Client: The target is 30S ribosomal protein S24e from a Euryarchaeota archaeon.

Target sequence: MEIIQRKENPVLDRVELTFQWNHSGEATPSLSQMVDAAAKAEPGSDKKLVFVKNVNTRFGMSRTSGLAMIYGSPDSASIEPDYVIERHKTLNESESNEKKVEEPETEKSESEEETEANGEEGEA

Starting binder: SKKDIKREKKIMKVAFRILMRKIEKAGSKKAKKILENYEKYFKRRFKYFEKKPPDDPKLIKEFKKYYKKFMNKMEELMELVKKNN

In silico complex, binder last:
């Protein structure tokens, strides 16, 4: 991974890394690989607070480019769009837990709808 | 769009929290008052945009100017807190 540009954003408590990844003769880098490389490129960063987006692969050039957002806190990281957070959350879960100790004994369909969302009244 | 406005509101709230924590850590009563006044001013102006059609190009342009002014004010206050620290 090559860092093309590094910008600090102190108001939002983040570092923004514009990167390129040359993968001639190799597979296109995964999201996990790009997150790991961005975290290593920014010493003292928390890998769980790294979000890679705007990924673009030029197959004819075997080059992938992207933007890594590295937050200093979970509070500031919450400003990332939900779909970006969800994509990275799945990555962290698959890394942390390969063994399930307990089988689900009951069929429980968990409703992912937090009805607390209707607490956003139309105070527009 | 309405989704963009909700998202910008969240970003503004996060920026307020980040700066308030830094101000309280620095112990600056002056900077705290300034931030509280900014919060009142920008929240009141934000209500204006929430009541308007989100797809009007003139209002989108006005909102971008408003958001840029917000970010600039937050940057200025951040620098003031850093210099006094």
């Amino acid at each position: 991974m090559e860092i093309i540009q590094r910008k600090e954003n102190p108001v939002l408590d983040r570092v923004e890394l514009t990167f390129q990844w040359n993968h001639s003769g190799e597979a296109t880098p995964s999201l996990s690989q790009m997150v790991d490389a961005a975290a290593k490129a920014e010493p003292g960063s928390d890998k769980k607070l790294v979000f890679v987006k705007n990924v673009n692969t030029r197959f004819g050039m075997s080059r992938t480019s992207g933007l890594a957002m590295i937050y200093g806190s979970p509070d500031s990281a919450s400003i990332e769009p939900d779909y970006v957070i969800e994509r990275h959350k799945t990555l962290n879960e698959s890394e942390s837990n390969e063994k399930k100790v307990e089988e689900p004994e009951t069929e429980k369909s968990e409703s992912e709808e937090e009805t607390e969302a209707n607490g956003e009244e139309g105070e527009a | 769009s309405k989704k963009d406005i909700k998202r910008e509101k969240k970003i503004m709230k996060v920026a307020f929290r980040i700066l308030m924590r830094k101000i309280e850590k620095a112990g600056s009563k002056k900077a705290k008052k300034i931030l509280e006044n900014y919060e009142k001013y920008f929240k009141r102006r934000f209500k204006y945009f929430e009541k308007k059609p989100p797809d009007d190009p003139k209002l989108i342009k006005e909102f971008k100017k408003y958001y840029k002014k917000f970010m600039n004010k937050m940057e200025e206050l951040m620098e003031l807190v850093k210099k006094n620290n």

Consultant: Every structure and binding outcome here is a computed prediction, and none is measured.

Client: With A15→L in the binder's first helix, does it become less sticky toward the target?

Consultant: Yes, it is predicted to be much less sticky. A15 only grazes target V11 and L12, and with leucine no reliable bound arrangement emerges. That light contact may mark a gap too narrow for a larger side chain.

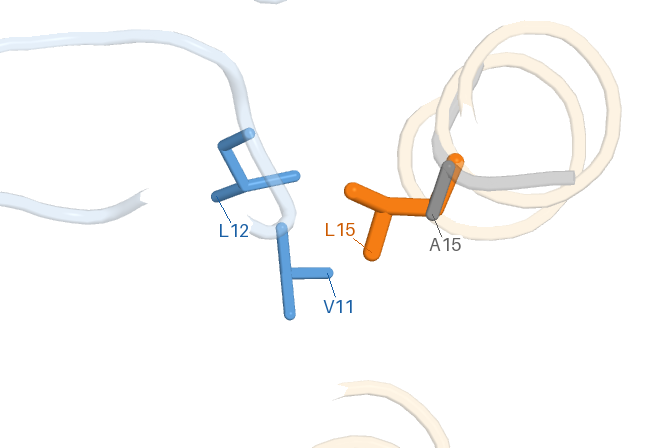
A15→L overlaid on the earlier pose, with the old side chain gray, the new one orange and target V11 and L12 blue. Throughout, dashed lines are the polar contacts of just the one model drawn; the text counts only contacts that most of the models share.

Client: What does A15→T do to target engagement?

Consultant: Predicted engagement is far weaker. Alanine's light touch on target V11 and L12 again gives way to an uncertain pose. Threonine is only modestly larger, but it branches near the backbone and suits helices less well, and either could matter.

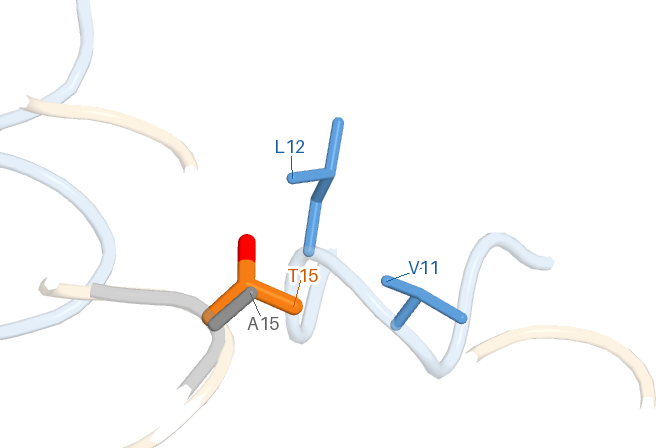
A15→T beside target V11 and L12.

Client: How does M74→R, in the binder's third helix, change binding?

Consultant: It sharply erodes predicted binding. Methionine rests against target V11, whereas the arginine design has no convincing placement. A charged group is probably a poor partner for that nonpolar surface.

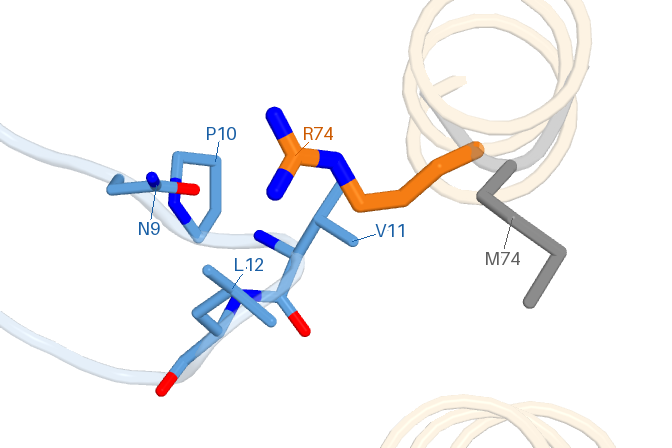
M74→R overlaid on the earlier pose, near target N9, P10, V11 and L12.

Client: Assume R7→Q in the first helix. Is binding predicted to drop?

Consultant: No, it is predicted to stay about level. Like arginine, glutamine hydrogen-bonds to the backbone of target I79 and lies against P81, so the charge seems dispensable. Binder K10 also gains a salt bridge to target D82, without a net benefit. The starting design remains the current lead.

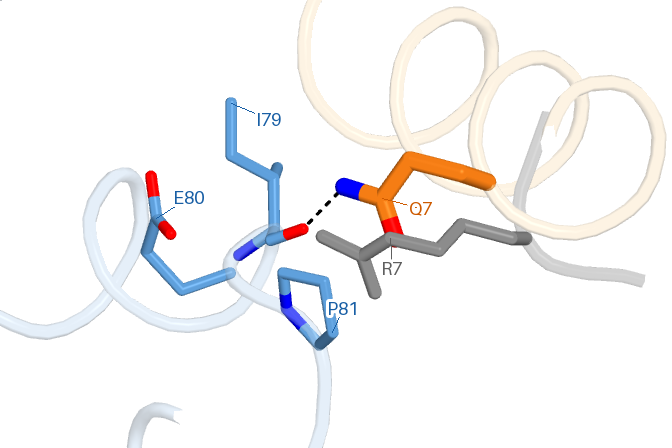
R7→Q near target I79, E80 and P81, with the old binder overlaid on the new pose.

Client: Does A15→M make the binder less sticky?

Consultant: Yes, far less in the prediction. Where alanine brushes target V11 and L12, methionine leaves the complex without a dependable pose. Its flexibility apparently cannot make up for its size.

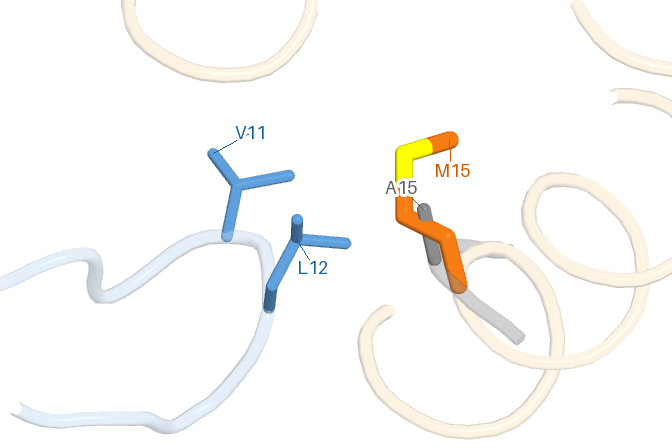
A15→M overlaid on the earlier pose, beside target V11 and L12.

Client: What follows for engagement from K47→R, in the second helix?

Consultant: Probably no real change in predicted engagement. Neither side chain keeps a lasting contact with the target, and the positive charge is preserved. The replacement is not carried forward.

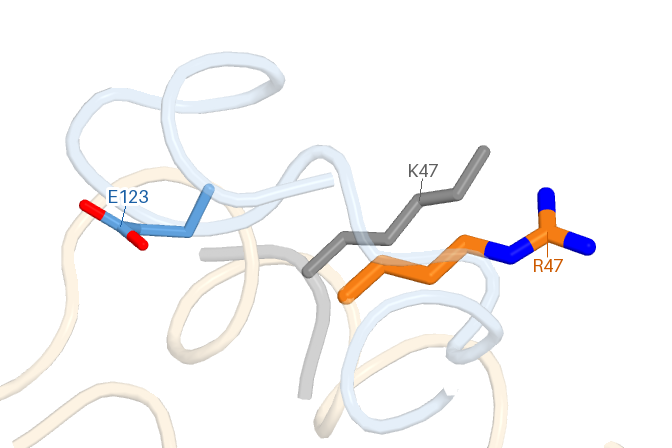
K47→R with target E123.

Client: Briefly, how does V14→L in the first helix affect binding?

Consultant: It greatly weakens modelled binding. Valine nestles against target S76 and I79, but the leucine design finds no trustworthy fit. Both are hydrophobic, which suggests that size and shape matter here.

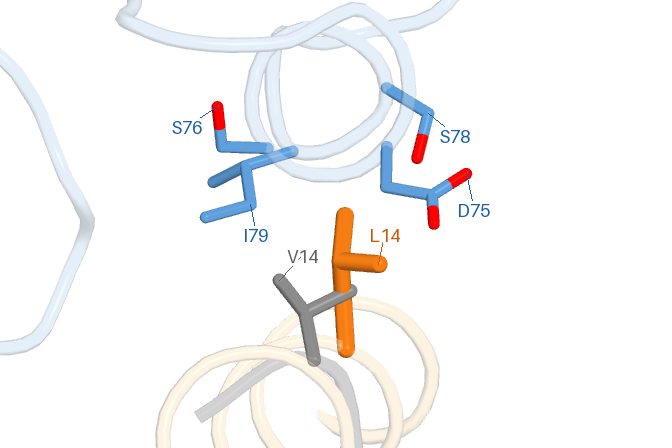
V14→L near target D75, S76, S78 and I79.

Client: Suppose M71→Q goes into the third helix. Does predicted binding fall?

Consultant: Yes, it is predicted to fall, though less steeply than with V14→L. Methionine covers target V11 and L12, and with glutamine the pose becomes uncertain. The two are similar in length, so placing a polar amide against those greasy residues is the likely cost.

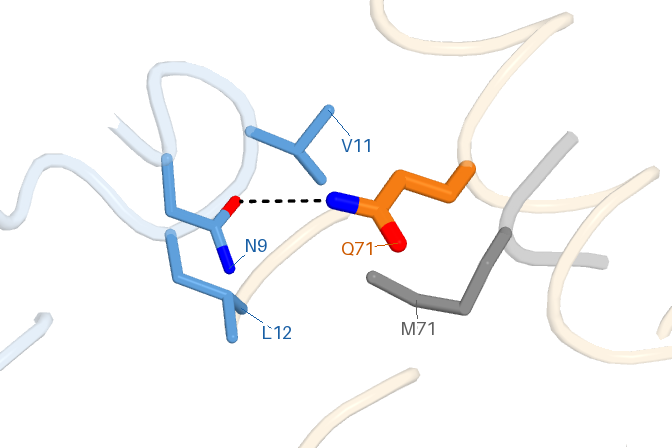
M71→Q near target N9, V11 and L12.

Client: Is the V14→D design less sticky?

Consultant: Yes, it is expected to be much less sticky. Valine's fit against target S76 and I79 is lost, with no clear pose in its place. Aspartate would bring a negative charge near hydrophobic I79 and acidic D75. Taken with leucine, this suggests a need for something both compact and nonpolar.

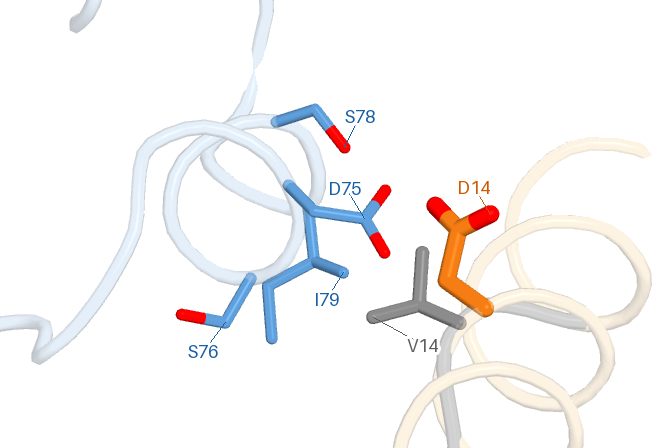
V14→D overlaid on the earlier pose, near target D75, S76, S78 and I79.

Client: What is the consequence of A15→F for engagement?

Consultant: Far weaker engagement is predicted. The ring replaces a methyl group that just reaches target V11 and L12, and no credible pose results. Leucine, threonine, methionine and phenylalanine are all larger than alanine, so crowding is the simplest shared explanation.

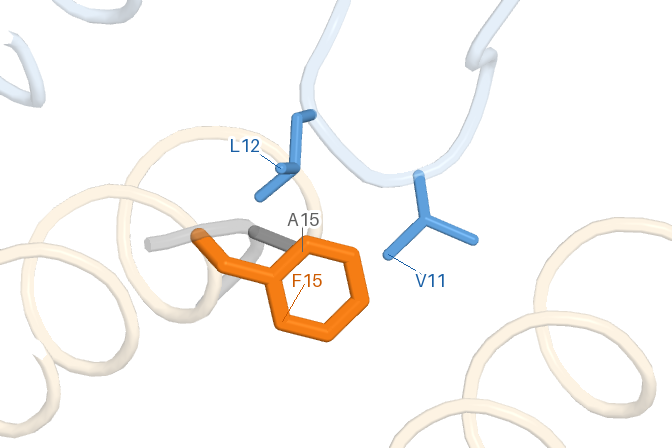
A15→F beside target V11 and L12.

Client: How does R17→Y, in the first helix, alter binding?

Consultant: It leaves predicted binding about as it is. Arginine forms a salt bridge with target D75, while tyrosine leans against the same residue. Either packing compensates or the bridge contributes little. The current lead keeps R17.

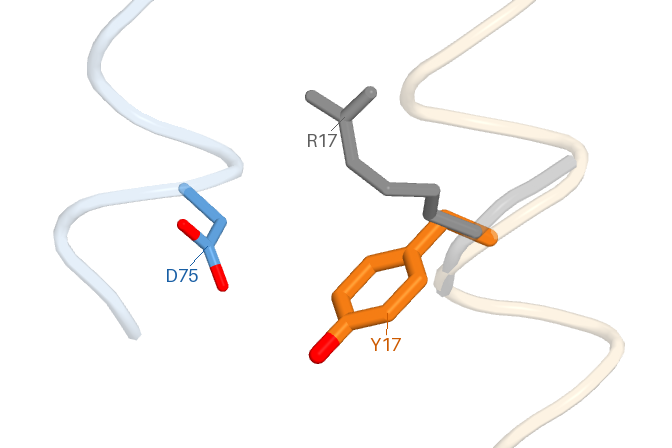
R17→Y beside target D75.

Client: If K10→N is introduced in the first helix, is binding predicted to drop?

Consultant: No, it is predicted to rise. Lysine lies against target S78 and hydrogen-bonds to its backbone, whereas asparagine only skims S78 and I79 in this design. Those contacts don't explain the gain. This becomes the current lead.

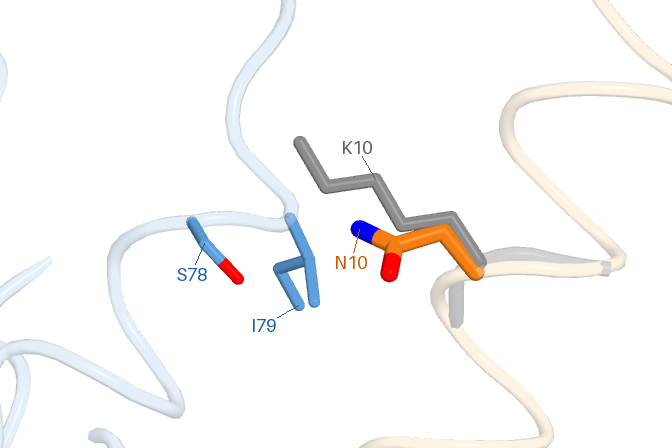
K10→N near target S78 and I79.

Client: Does adding I18→N, further along that helix, make the binder less sticky?

Consultant: No, it is predicted to become stickier. In the current lead, isoleucine sits against target V11, L12 and D13. Asparagine instead hydrogen-bonds to the backbone of V11 and to S76. Its short amide can both donate and accept hydrogen bonds, and plausibly ties these two stretches of the target to the binder. The current lead now carries N10 and N18.

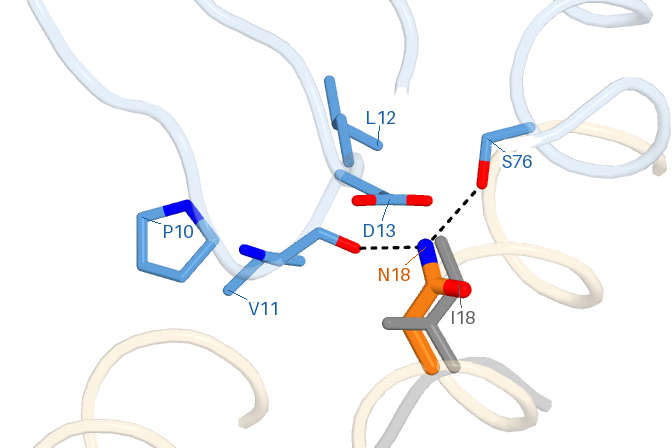
I18→N among target P10, V11, L12, D13 and S76.

Client: What should I expect for engagement from Y66→I, in the third helix?

Consultant: Stronger engagement, by the prediction. Neither residue makes a persistent target contact, but binder K82 now settles against target P10. The effect may be indirect, perhaps through a shift in helix packing. I66 joins N10 and N18 in the current lead.

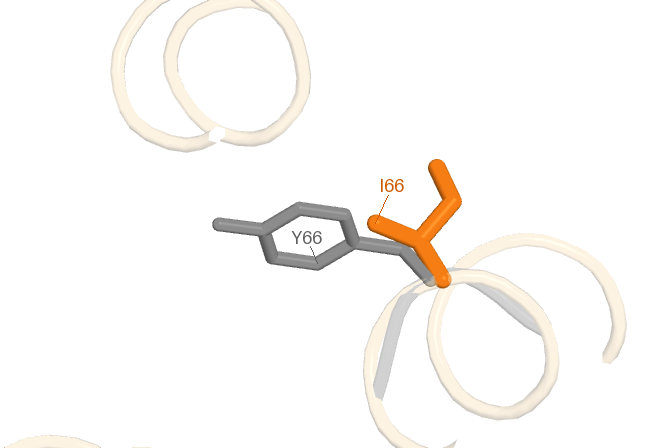
Y66→I, with no target residue close enough to be drawn.

Client: What does I11→K in the first helix do to binding?

Consultant: It severely erodes predicted binding. Isoleucine presses against target I79, and the lysine design has no well-defined pose. A flexible, charged side chain probably cannot reproduce that hydrophobic contact.

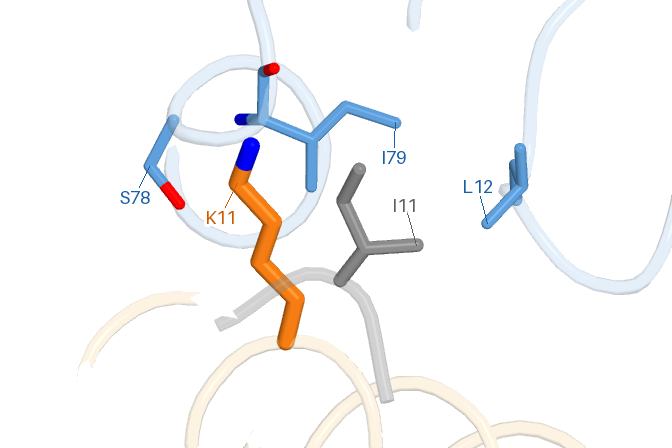
I11→K overlaid on the earlier pose, near target L12, S78 and I79.

Client: Assume N18→H. Does predicted binding go down?

Consultant: Yes, it is predicted to drop a long way. Asparagine's hydrogen bonds to target S76 and the V11 backbone disappear. Histidine bonds to the backbone of target P10 and rests on D13, while binder M71 and M74 gain contacts with target L12 and V11, respectively. These new contacts apparently cannot replace the original pair of bonds.

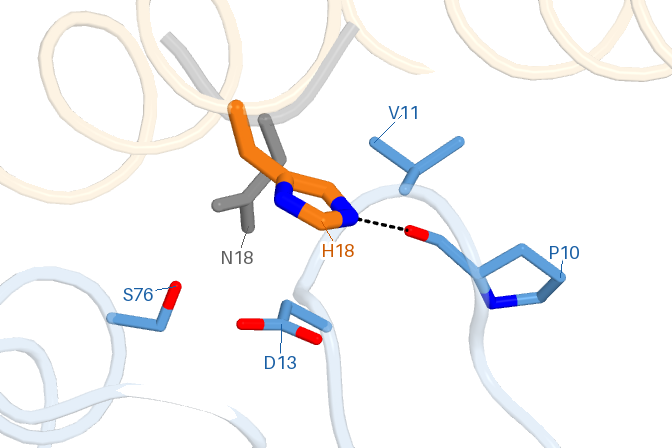
N18→H near target P10, V11, D13 and S76, with the old binder overlaid on the new pose.

Client: With I11→N, is the binder less sticky?

Consultant: Yes, the prediction makes it far less sticky. Isoleucine's contact with target I79 gives way to an unresolved pose. Asparagine is neutral, so lysine's charge cannot be the whole story, and the missing hydrophobic surface is the likelier common cause.

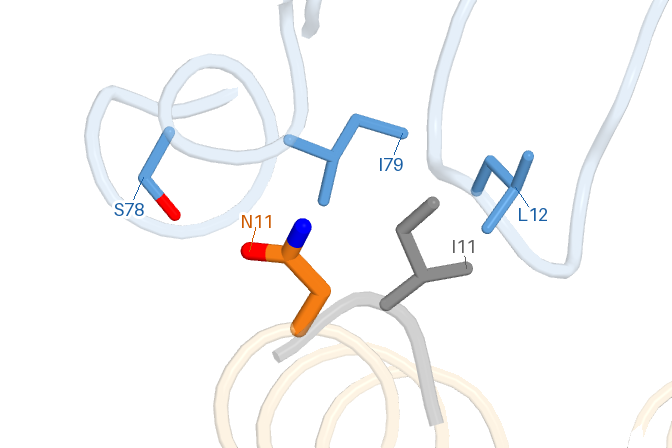
I11→N overlaid on the earlier pose, near target L12, S78 and I79.

Client: What happens to engagement with N18→F?

Consultant: It is predicted to weaken greatly. Phenylalanine's ring cannot make asparagine's hydrogen bonds to target V11 and S76, and no firm pose appears. Isoleucine, histidine and phenylalanine all trail asparagine, suggesting that a small amide's reach and geometry suit this spot.

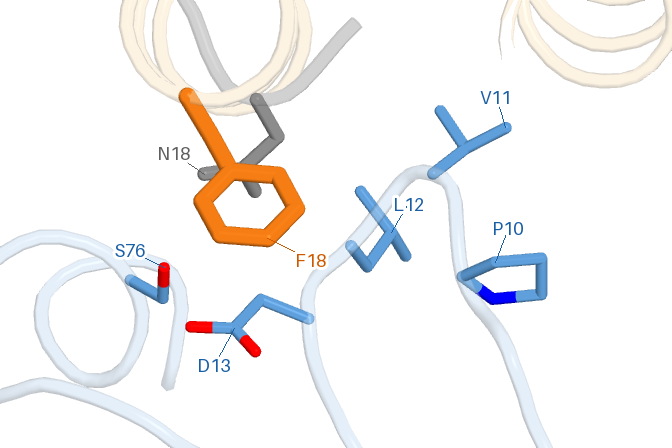
N18→F among target P10, V11, L12, D13 and S76.

Client: How does I11→A change binding?

Consultant: It cuts predicted binding heavily. Alanine still touches target I79, as isoleucine does, but binder R7 loses its hydrogen bond to the I79 backbone. A methyl group seems too little, and isoleucine's nonpolar bulk may also help hold its neighbour in place. The current lead keeps I11.

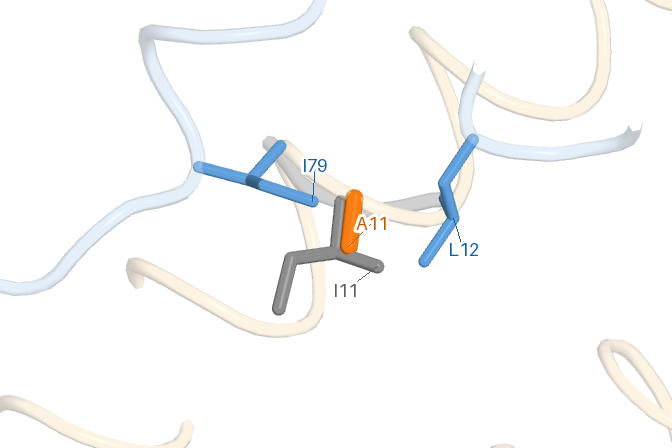
I11→A near target L12 and I79.

Client: Which design is best overall?

Consultant: The one combining K10→N, I18→N and Y66→I. It is predicted to bind far better than the starting design, and its modelled interface is well defined.

Final binder: SKKDIKREKNIMKVAFRNLMRKIEKAGSKKAKKILENYEKYFKRRFKYFEKKPPDDPKLIKEFKKIYKKFMNKMEELMELVKKNN

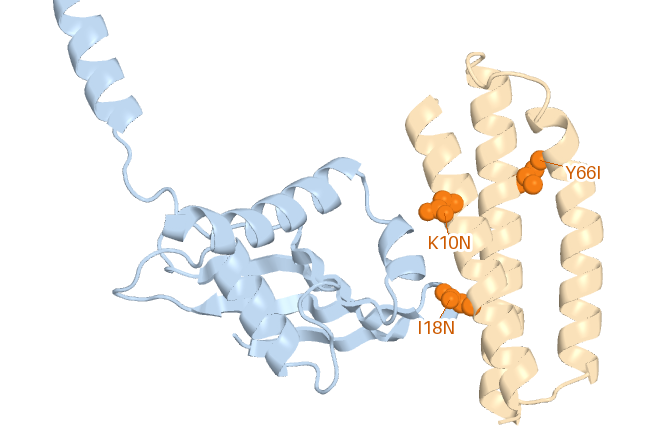
The whole final complex, with the target pale blue, the binder pale orange and the side chains that differ from the start as orange spheres.

Client: What does this target want from a binder?

Consultant: The predictions favor a close fit to two target patches, one around P10 to L12 and the other from D75 to P81. On the binder's first helix, they favor a substantial hydrophobic residue at I11 against target I79, a compact nonpolar one at V14 against S76 and I79, and tiny alanine at 15.

Short amides suit the positions on either side. Binder N18 links the patches through target V11 and S76, and in the final model N10 hydrogen-bonds to target S78, including its backbone. Binder position 7 reaches the target's I79 backbone with arginine or glutamine, and position 17 meets D75 with arginine or tyrosine.

On the third helix, binder E75, M78 and K82 cover target P10 and V11, though no replacement tests them. Isoleucine is favored over tyrosine at 66, away from the contact surface. The methionines at 71 and 74 look worth keeping, although their evidence comes from the starting design and neither is a steady contact in the final one.

The predictions argue against enlarging position 15, leucine or aspartate at 14, polar or very small residues at 11, rings at 18, and glutamine at 71 or arginine at 74.